# Nanobody recognition of a phage integrase domain

The target is the N-terminal SAM-like domain of a phage integrase from Thiothrix: MNIKSLLERSVPGAKSTLNAHLKRATQLAQAIHAHYPCKTPYQWQAKHLRWYLETQTSSLANATRYDYWRTCRAVADALGKWPDWEPHLRGDWNHHPTRGLGGRPPKLTNRQKKH

The starting binder is a 126-residue nanobody: QVQLVESGGGLVQAGGSLRLSCAASGRGFDPFAYGWFRQAQGKEREFVATILYVLELTYYTNSVKGRFTISRDDATNTVYLQMNSLKPEDTAIYYCAAPYYINYDDIERESAYDYWGQGTQVTVSS

Residues are numbered sequentially along each chain, not by an antibody scheme. Nothing here was tested at the bench: all structures and effects on binding are a model's predictions.

The site is largely helical. Target I3, L22 and A29 offer nonpolar surface beside polar K23, T26, Q27, Q30 and H33. The nanobody meets it with all three binding loops: CDR1 near H33, CDR2 stretching from there to I3, and CDR3 along L22 to Q30.

## D to S at position 30, E to P at position 56, Y to L at position 101

This mutant is predicted to bind far worse than the starting design. Originally, binder D30 hydrogen-bonds to target H33, binder E56 rests against target N2, and binder Y101 hydrogen-bonds to target Q27 while covering Q30. Leucine cannot make that bond, and proline may strain CDR2, but with no reliable pose these remain inferences.

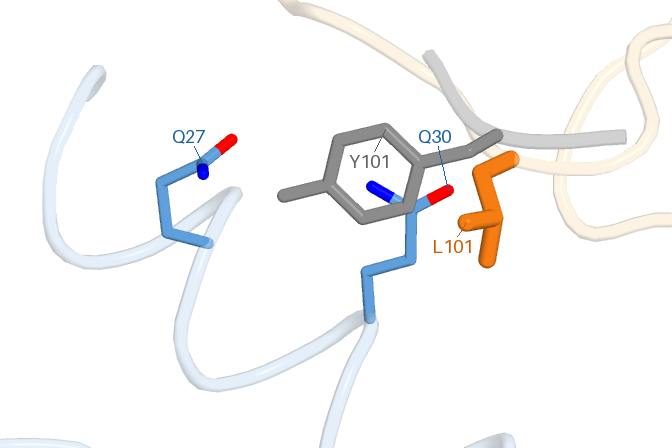
Y to L at position 101 is overlaid on the earlier pose near target Q27 and Q30, with the old side chain gray, the new one orange and target residues blue. Dashes in these pictures mark polar contacts in a single prediction; the text goes by what most predictions agree on, which may be fewer bonds.

## P to L at position 31, L to M at position 55, I to P at position 102

Predicted affinity is much lower, and the mutant cannot be placed with confidence. Binder P31 only grazes the target, but binder L55 nestles against target I3, T26 and A29. The backbone of binder I102 hydrogen-bonds to target Q30, an arrangement that proline, rigid and lacking an amide hydrogen, could upset.

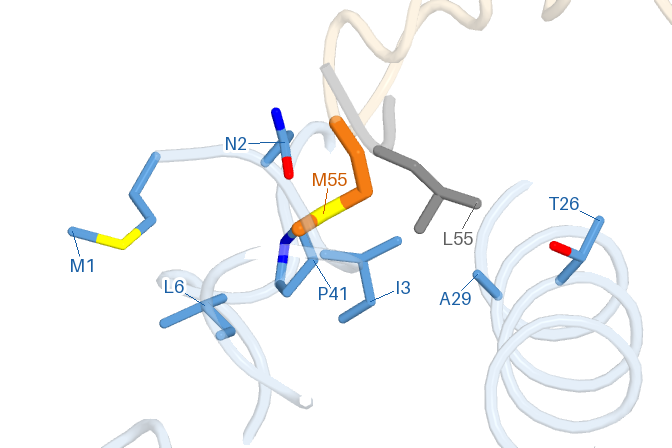
L to M at position 55 is overlaid on the earlier pose near target I3, T26 and A29.

## F to I at position 32, L to N at position 55, Y to D at position 101

These mutations are expected to reduce affinity sharply, and no dependable complex emerges. They remove the binder's F32 ring from target A29, Q30 and H33, and its Y101 ring from Q30. Polar asparagine also seems a poor partner for target I3 and A29.

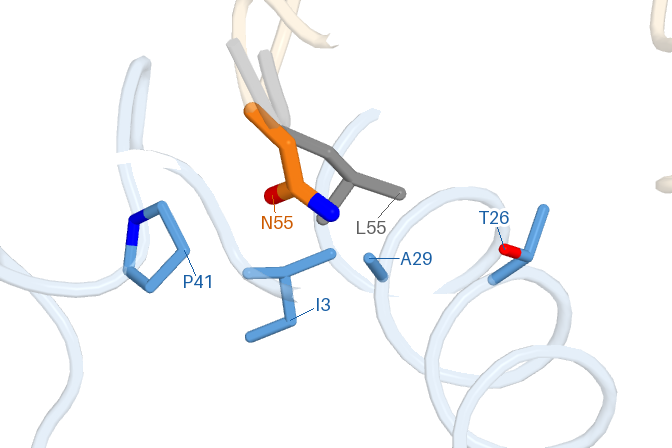
L to N at position 55 is overlaid on the earlier pose near target I3, T26, A29 and P41.

## F to W at position 32, V to Q at position 54, E to D at position 56

The combination is predicted to diminish binding greatly, leaving the pose uncertain. Binder F32 and V54 both lean on target H33, so enlarging both may crowd it. Aspartate keeps the charge of binder E56 but has less reach toward target N2.

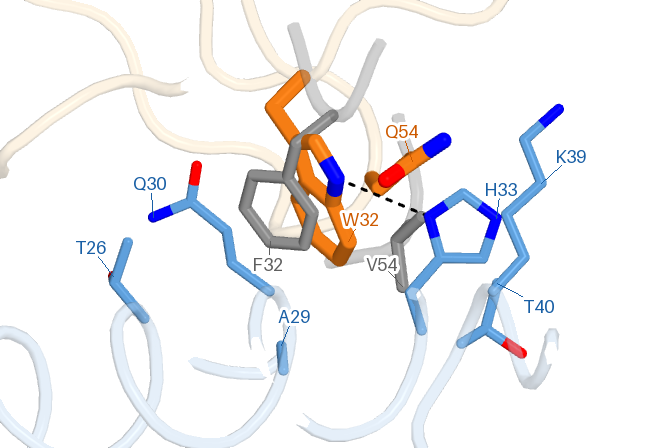
F to W at position 32 and V to Q at position 54 appear with target residues including A29, Q30 and H33.

## F to L at position 32, Y to R at position 104

The pair is predicted to bind far worse, without a trustworthy pose. Leucine lacks the flat face that binder F32 presents to target H33. Binder Y104 lies across target L22, K23 and T26, where arginine might be repelled by the lysine.

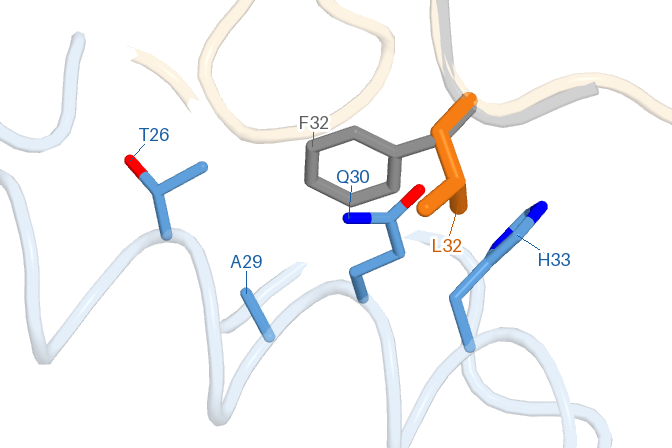
F to L at position 32 is overlaid on the earlier pose near target T26, A29, Q30 and H33.

## L to F at position 55, Y to E at position 101, I to F at position 102

Predicted affinity is lower. Binder F55 reaches additional target residues, A25, P41, W44 and V75, but lacks the leucine's backbone hydrogen bond to target I3. Binder E101 loses the bond to target Q27 and hardly meets Q30, while binder F102 keeps its backbone bond. Elsewhere in CDR2, Y53 and V54 gain contacts, but V54 leaves target H33 and L57 leaves target N2 and I3. The gains apparently do not repay the losses.

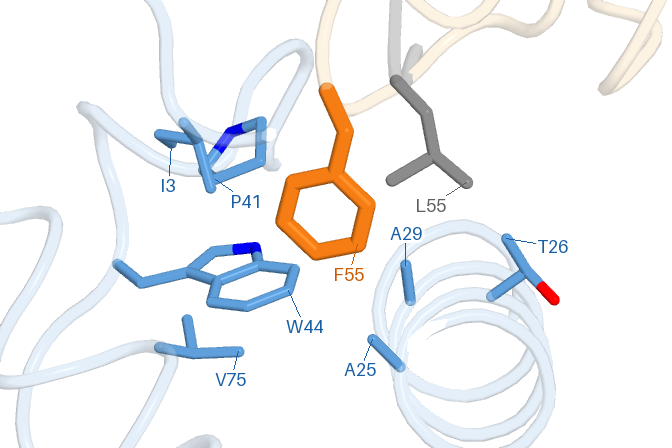
L to F at position 55 appears among target I3, A25, A29, P41, W44 and V75.

## D to F at position 30, F to N at position 32, I to L at position 102

This set is expected to reduce affinity severely. The likely pose is unresolved, but the mutations replace a hydrogen-bonding side chain and a ring that both serve target H33. Leucine could in principle keep the binder's backbone bond to target Q30. The starting design remains the best design so far.

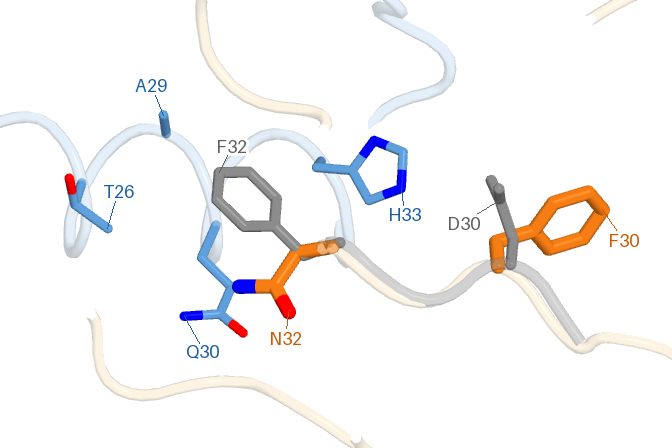
F to N at position 32 and D to F at position 30 are overlaid on the earlier pose near target A29, Q30 and H33.

## F to N at position 29, Y to V at position 100, Y to F at position 101

This mutant is predicted to bind better and becomes the best design so far. Binder N29 hydrogen-bonds to the backbone of target A34, where phenylalanine had no lasting contact. Binder F101 gives up the bond to target Q27 but lies against Q27 and Q30, suggesting that the hydroxyl is dispensable. Binder D30 loses one bond to target H33, and position 100 stays clear of the interface. No single mutation can be credited.

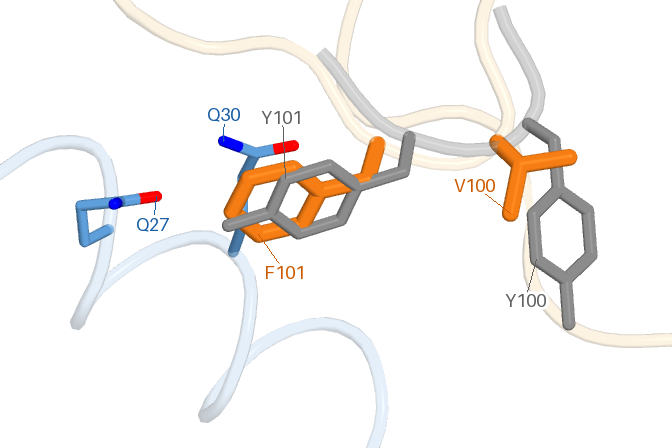
Y to F at position 101 and Y to V at position 100 appear with target Q27 and Q30.

## P to N at position 31, I to A at position 107

The pair is predicted to boost binding, and both mutations are kept. Binder position 31 still just brushes target H33, position 107 has no stable target contact, and binder D105 loses its packing against target K23. The contacts do not explain the gain.

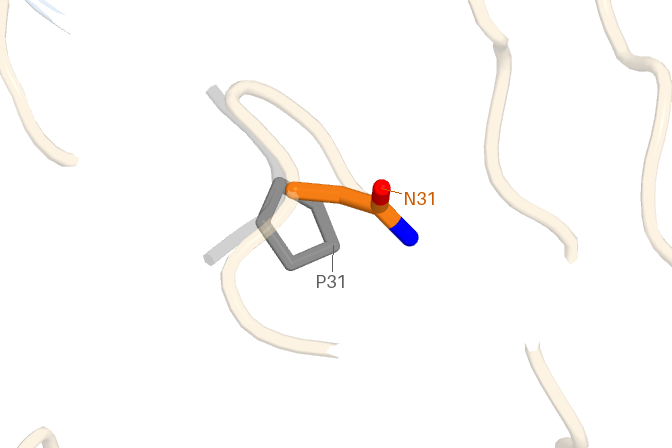
P to N at position 31 appears with no target residue close enough to draw.

## D to I at position 30, E to D at position 56, N to H at position 103

Predicted affinity is far lower than for the best design so far, and no convincing pose is found. Binder D30 bonds to target H33 through its backbone, binder E56 touches target N2, and binder N103 hydrogen-bonds to target Q27. Bulkier residues at 30 and 103 may disturb these bonds.

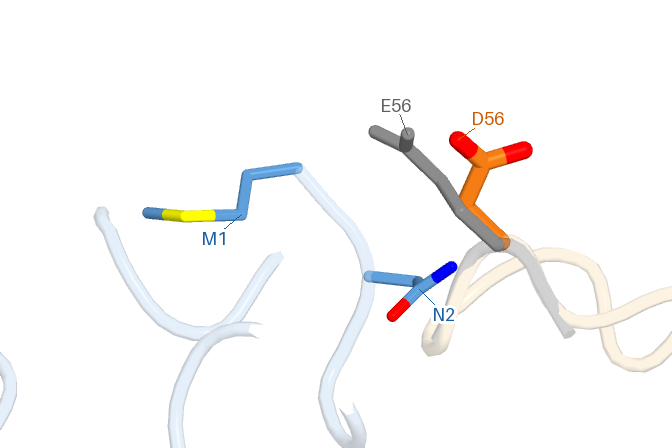
E to D at position 56 appears beside target M1 and N2.

## L to D at position 55, F to L at position 101, D to L at position 105

The mutant is predicted to bind much worse and has no settled pose. Aspartate would bring charge to nonpolar target I3 and A29. The binder also loses its ring over target Q27 and Q30, and an acid loosely adjoining target N19 and K23.

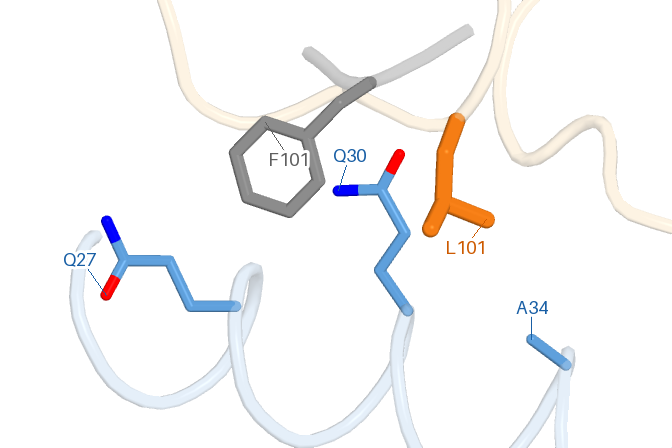
F to L at position 101 is overlaid on the earlier pose near target Q27, Q30 and A34.

## N to L at position 31, F to H at position 32

These changes are predicted to diminish binding substantially. Binder H32 stays against target Q30 and H33 and adds a hydrogen bond to H33, but leaves A29. Binder L31 remains peripheral. In CDR2, L55 loses its backbone bond to target I3 and L57 loses contact with it, which may contribute.

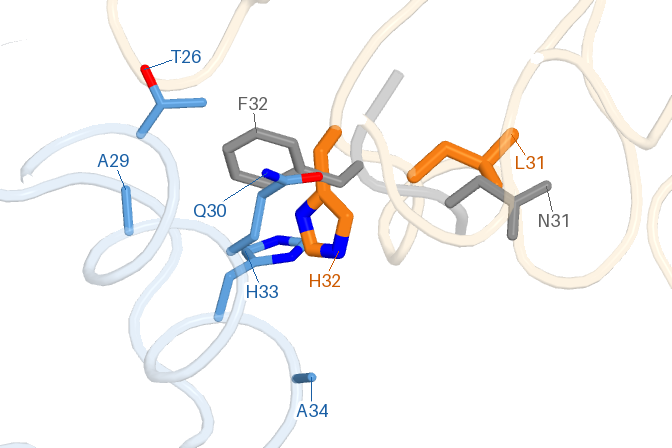
F to H at position 32 and N to L at position 31 appear with target residues including A29, Q30 and H33.

## F to H at position 32, P to V at position 99, A to G at position 112

This combination is expected to enhance affinity and becomes the best design so far. Binder H32 again trades target A29 for a hydrogen bond to H33. Binder positions 99 and 112 make no sustained target contact, but may alter CDR3 flexibility.

The pose shifts: binder V54, L55 and L57 pick up target A29, A25 and L22, respectively. Binder L55 loses target T26 and its backbone bond to I3, and binder E56 leaves target N2. Since the previous mutant shares H32, the histidine's value apparently depends on the accompanying mutations.

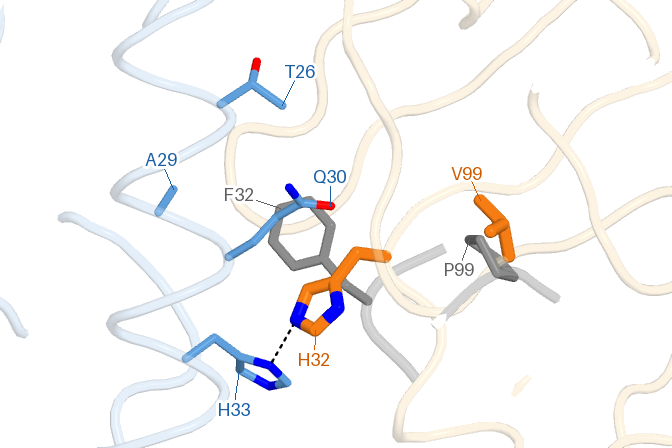
F to H at position 32 and P to V at position 99 appear with target T26, A29, Q30 and H33.

## H to Q at position 32, F to N at position 101

Predicted affinity is markedly lower. Binder Q32 still touches target Q30 and H33 but forms no hydrogen bond to H33. Binder N101 scarcely reaches target Q30, whereas phenylalanine covers Q30 and A34. Either loss could matter.

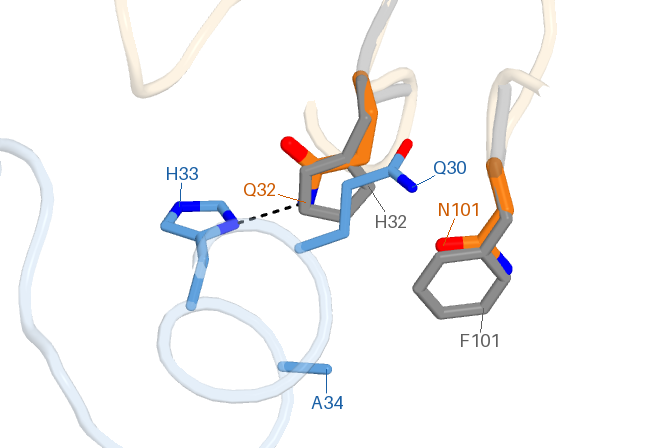
H to Q at position 32 and F to N at position 101 appear with target Q30, H33 and A34.

## F to R at position 101, I to R at position 102, Y to I at position 104

This mutant is predicted to bind far worse, and its placement is unreliable. The binder loses one ring from target Q30 and A34 and another from L22 and K23. Two arginines also add positive charge beside its backbone bond to target Q30, on a helix already carrying K23.

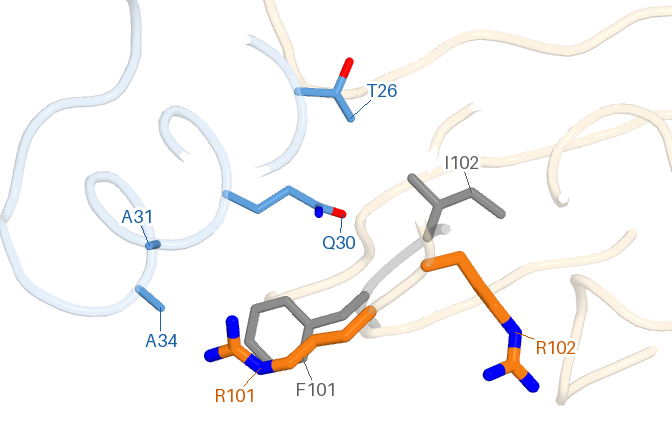
F to R at position 101 and I to R at position 102 are overlaid on the earlier pose near target T26, Q30, A31 and A34.

## The final design and what the target favors

The best design overall carries N29, N31, H32, V99, V100, F101, A107 and G112: QVQLVESGGGLVQAGGSLRLSCAASGRGNDNHAYGWFRQAQGKEREFVATILYVLELTYYTNSVKGRFTISRDDATNTVYLQMNSLKPEDTAIYYCAAVVFINYDDAERESGYDYWGQGTQVTVSS

It is predicted to bind far better than the starting design, with a confidently modelled interface.

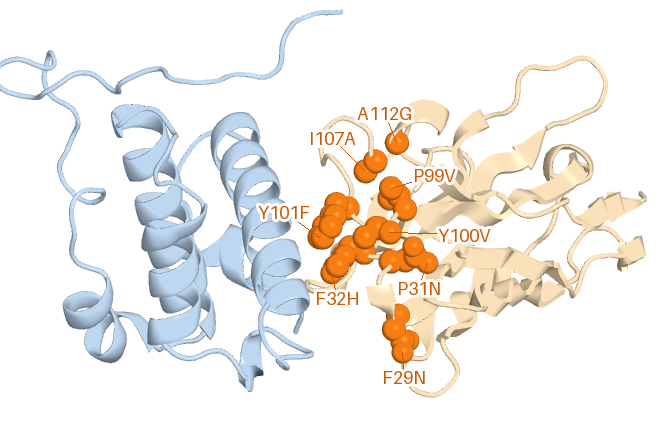
The final complex shows the target in pale blue, the binder in pale orange and side chains that differ from the start as orange spheres.

The predictions favor rings around target Q30 and H33: phenylalanine or, in a suitable context, histidine at binder position 32, and an aromatic residue at 101. Binder I102 anchors Q30 through its backbone.

In CDR2 they favor nonpolar side chains: V54 against target A29, H33, T40 and P41, L55 against target I3, A25 and A29, and L57 against target K4 and L22. Binder Y53 rests on target H33 and hydrogen-bonds to the K39 backbone. In CDR3, aromatic Y104 covers target L22 and K23, and acidic D105 forms a salt bridge with K23.

The predictions argue against removing the rings at binder positions 32, 101 and 104, putting polar or charged residues at 55, or placing proline at 56 or 102. Every mutant combines several mutations, so these preferences are inferred rather than isolated.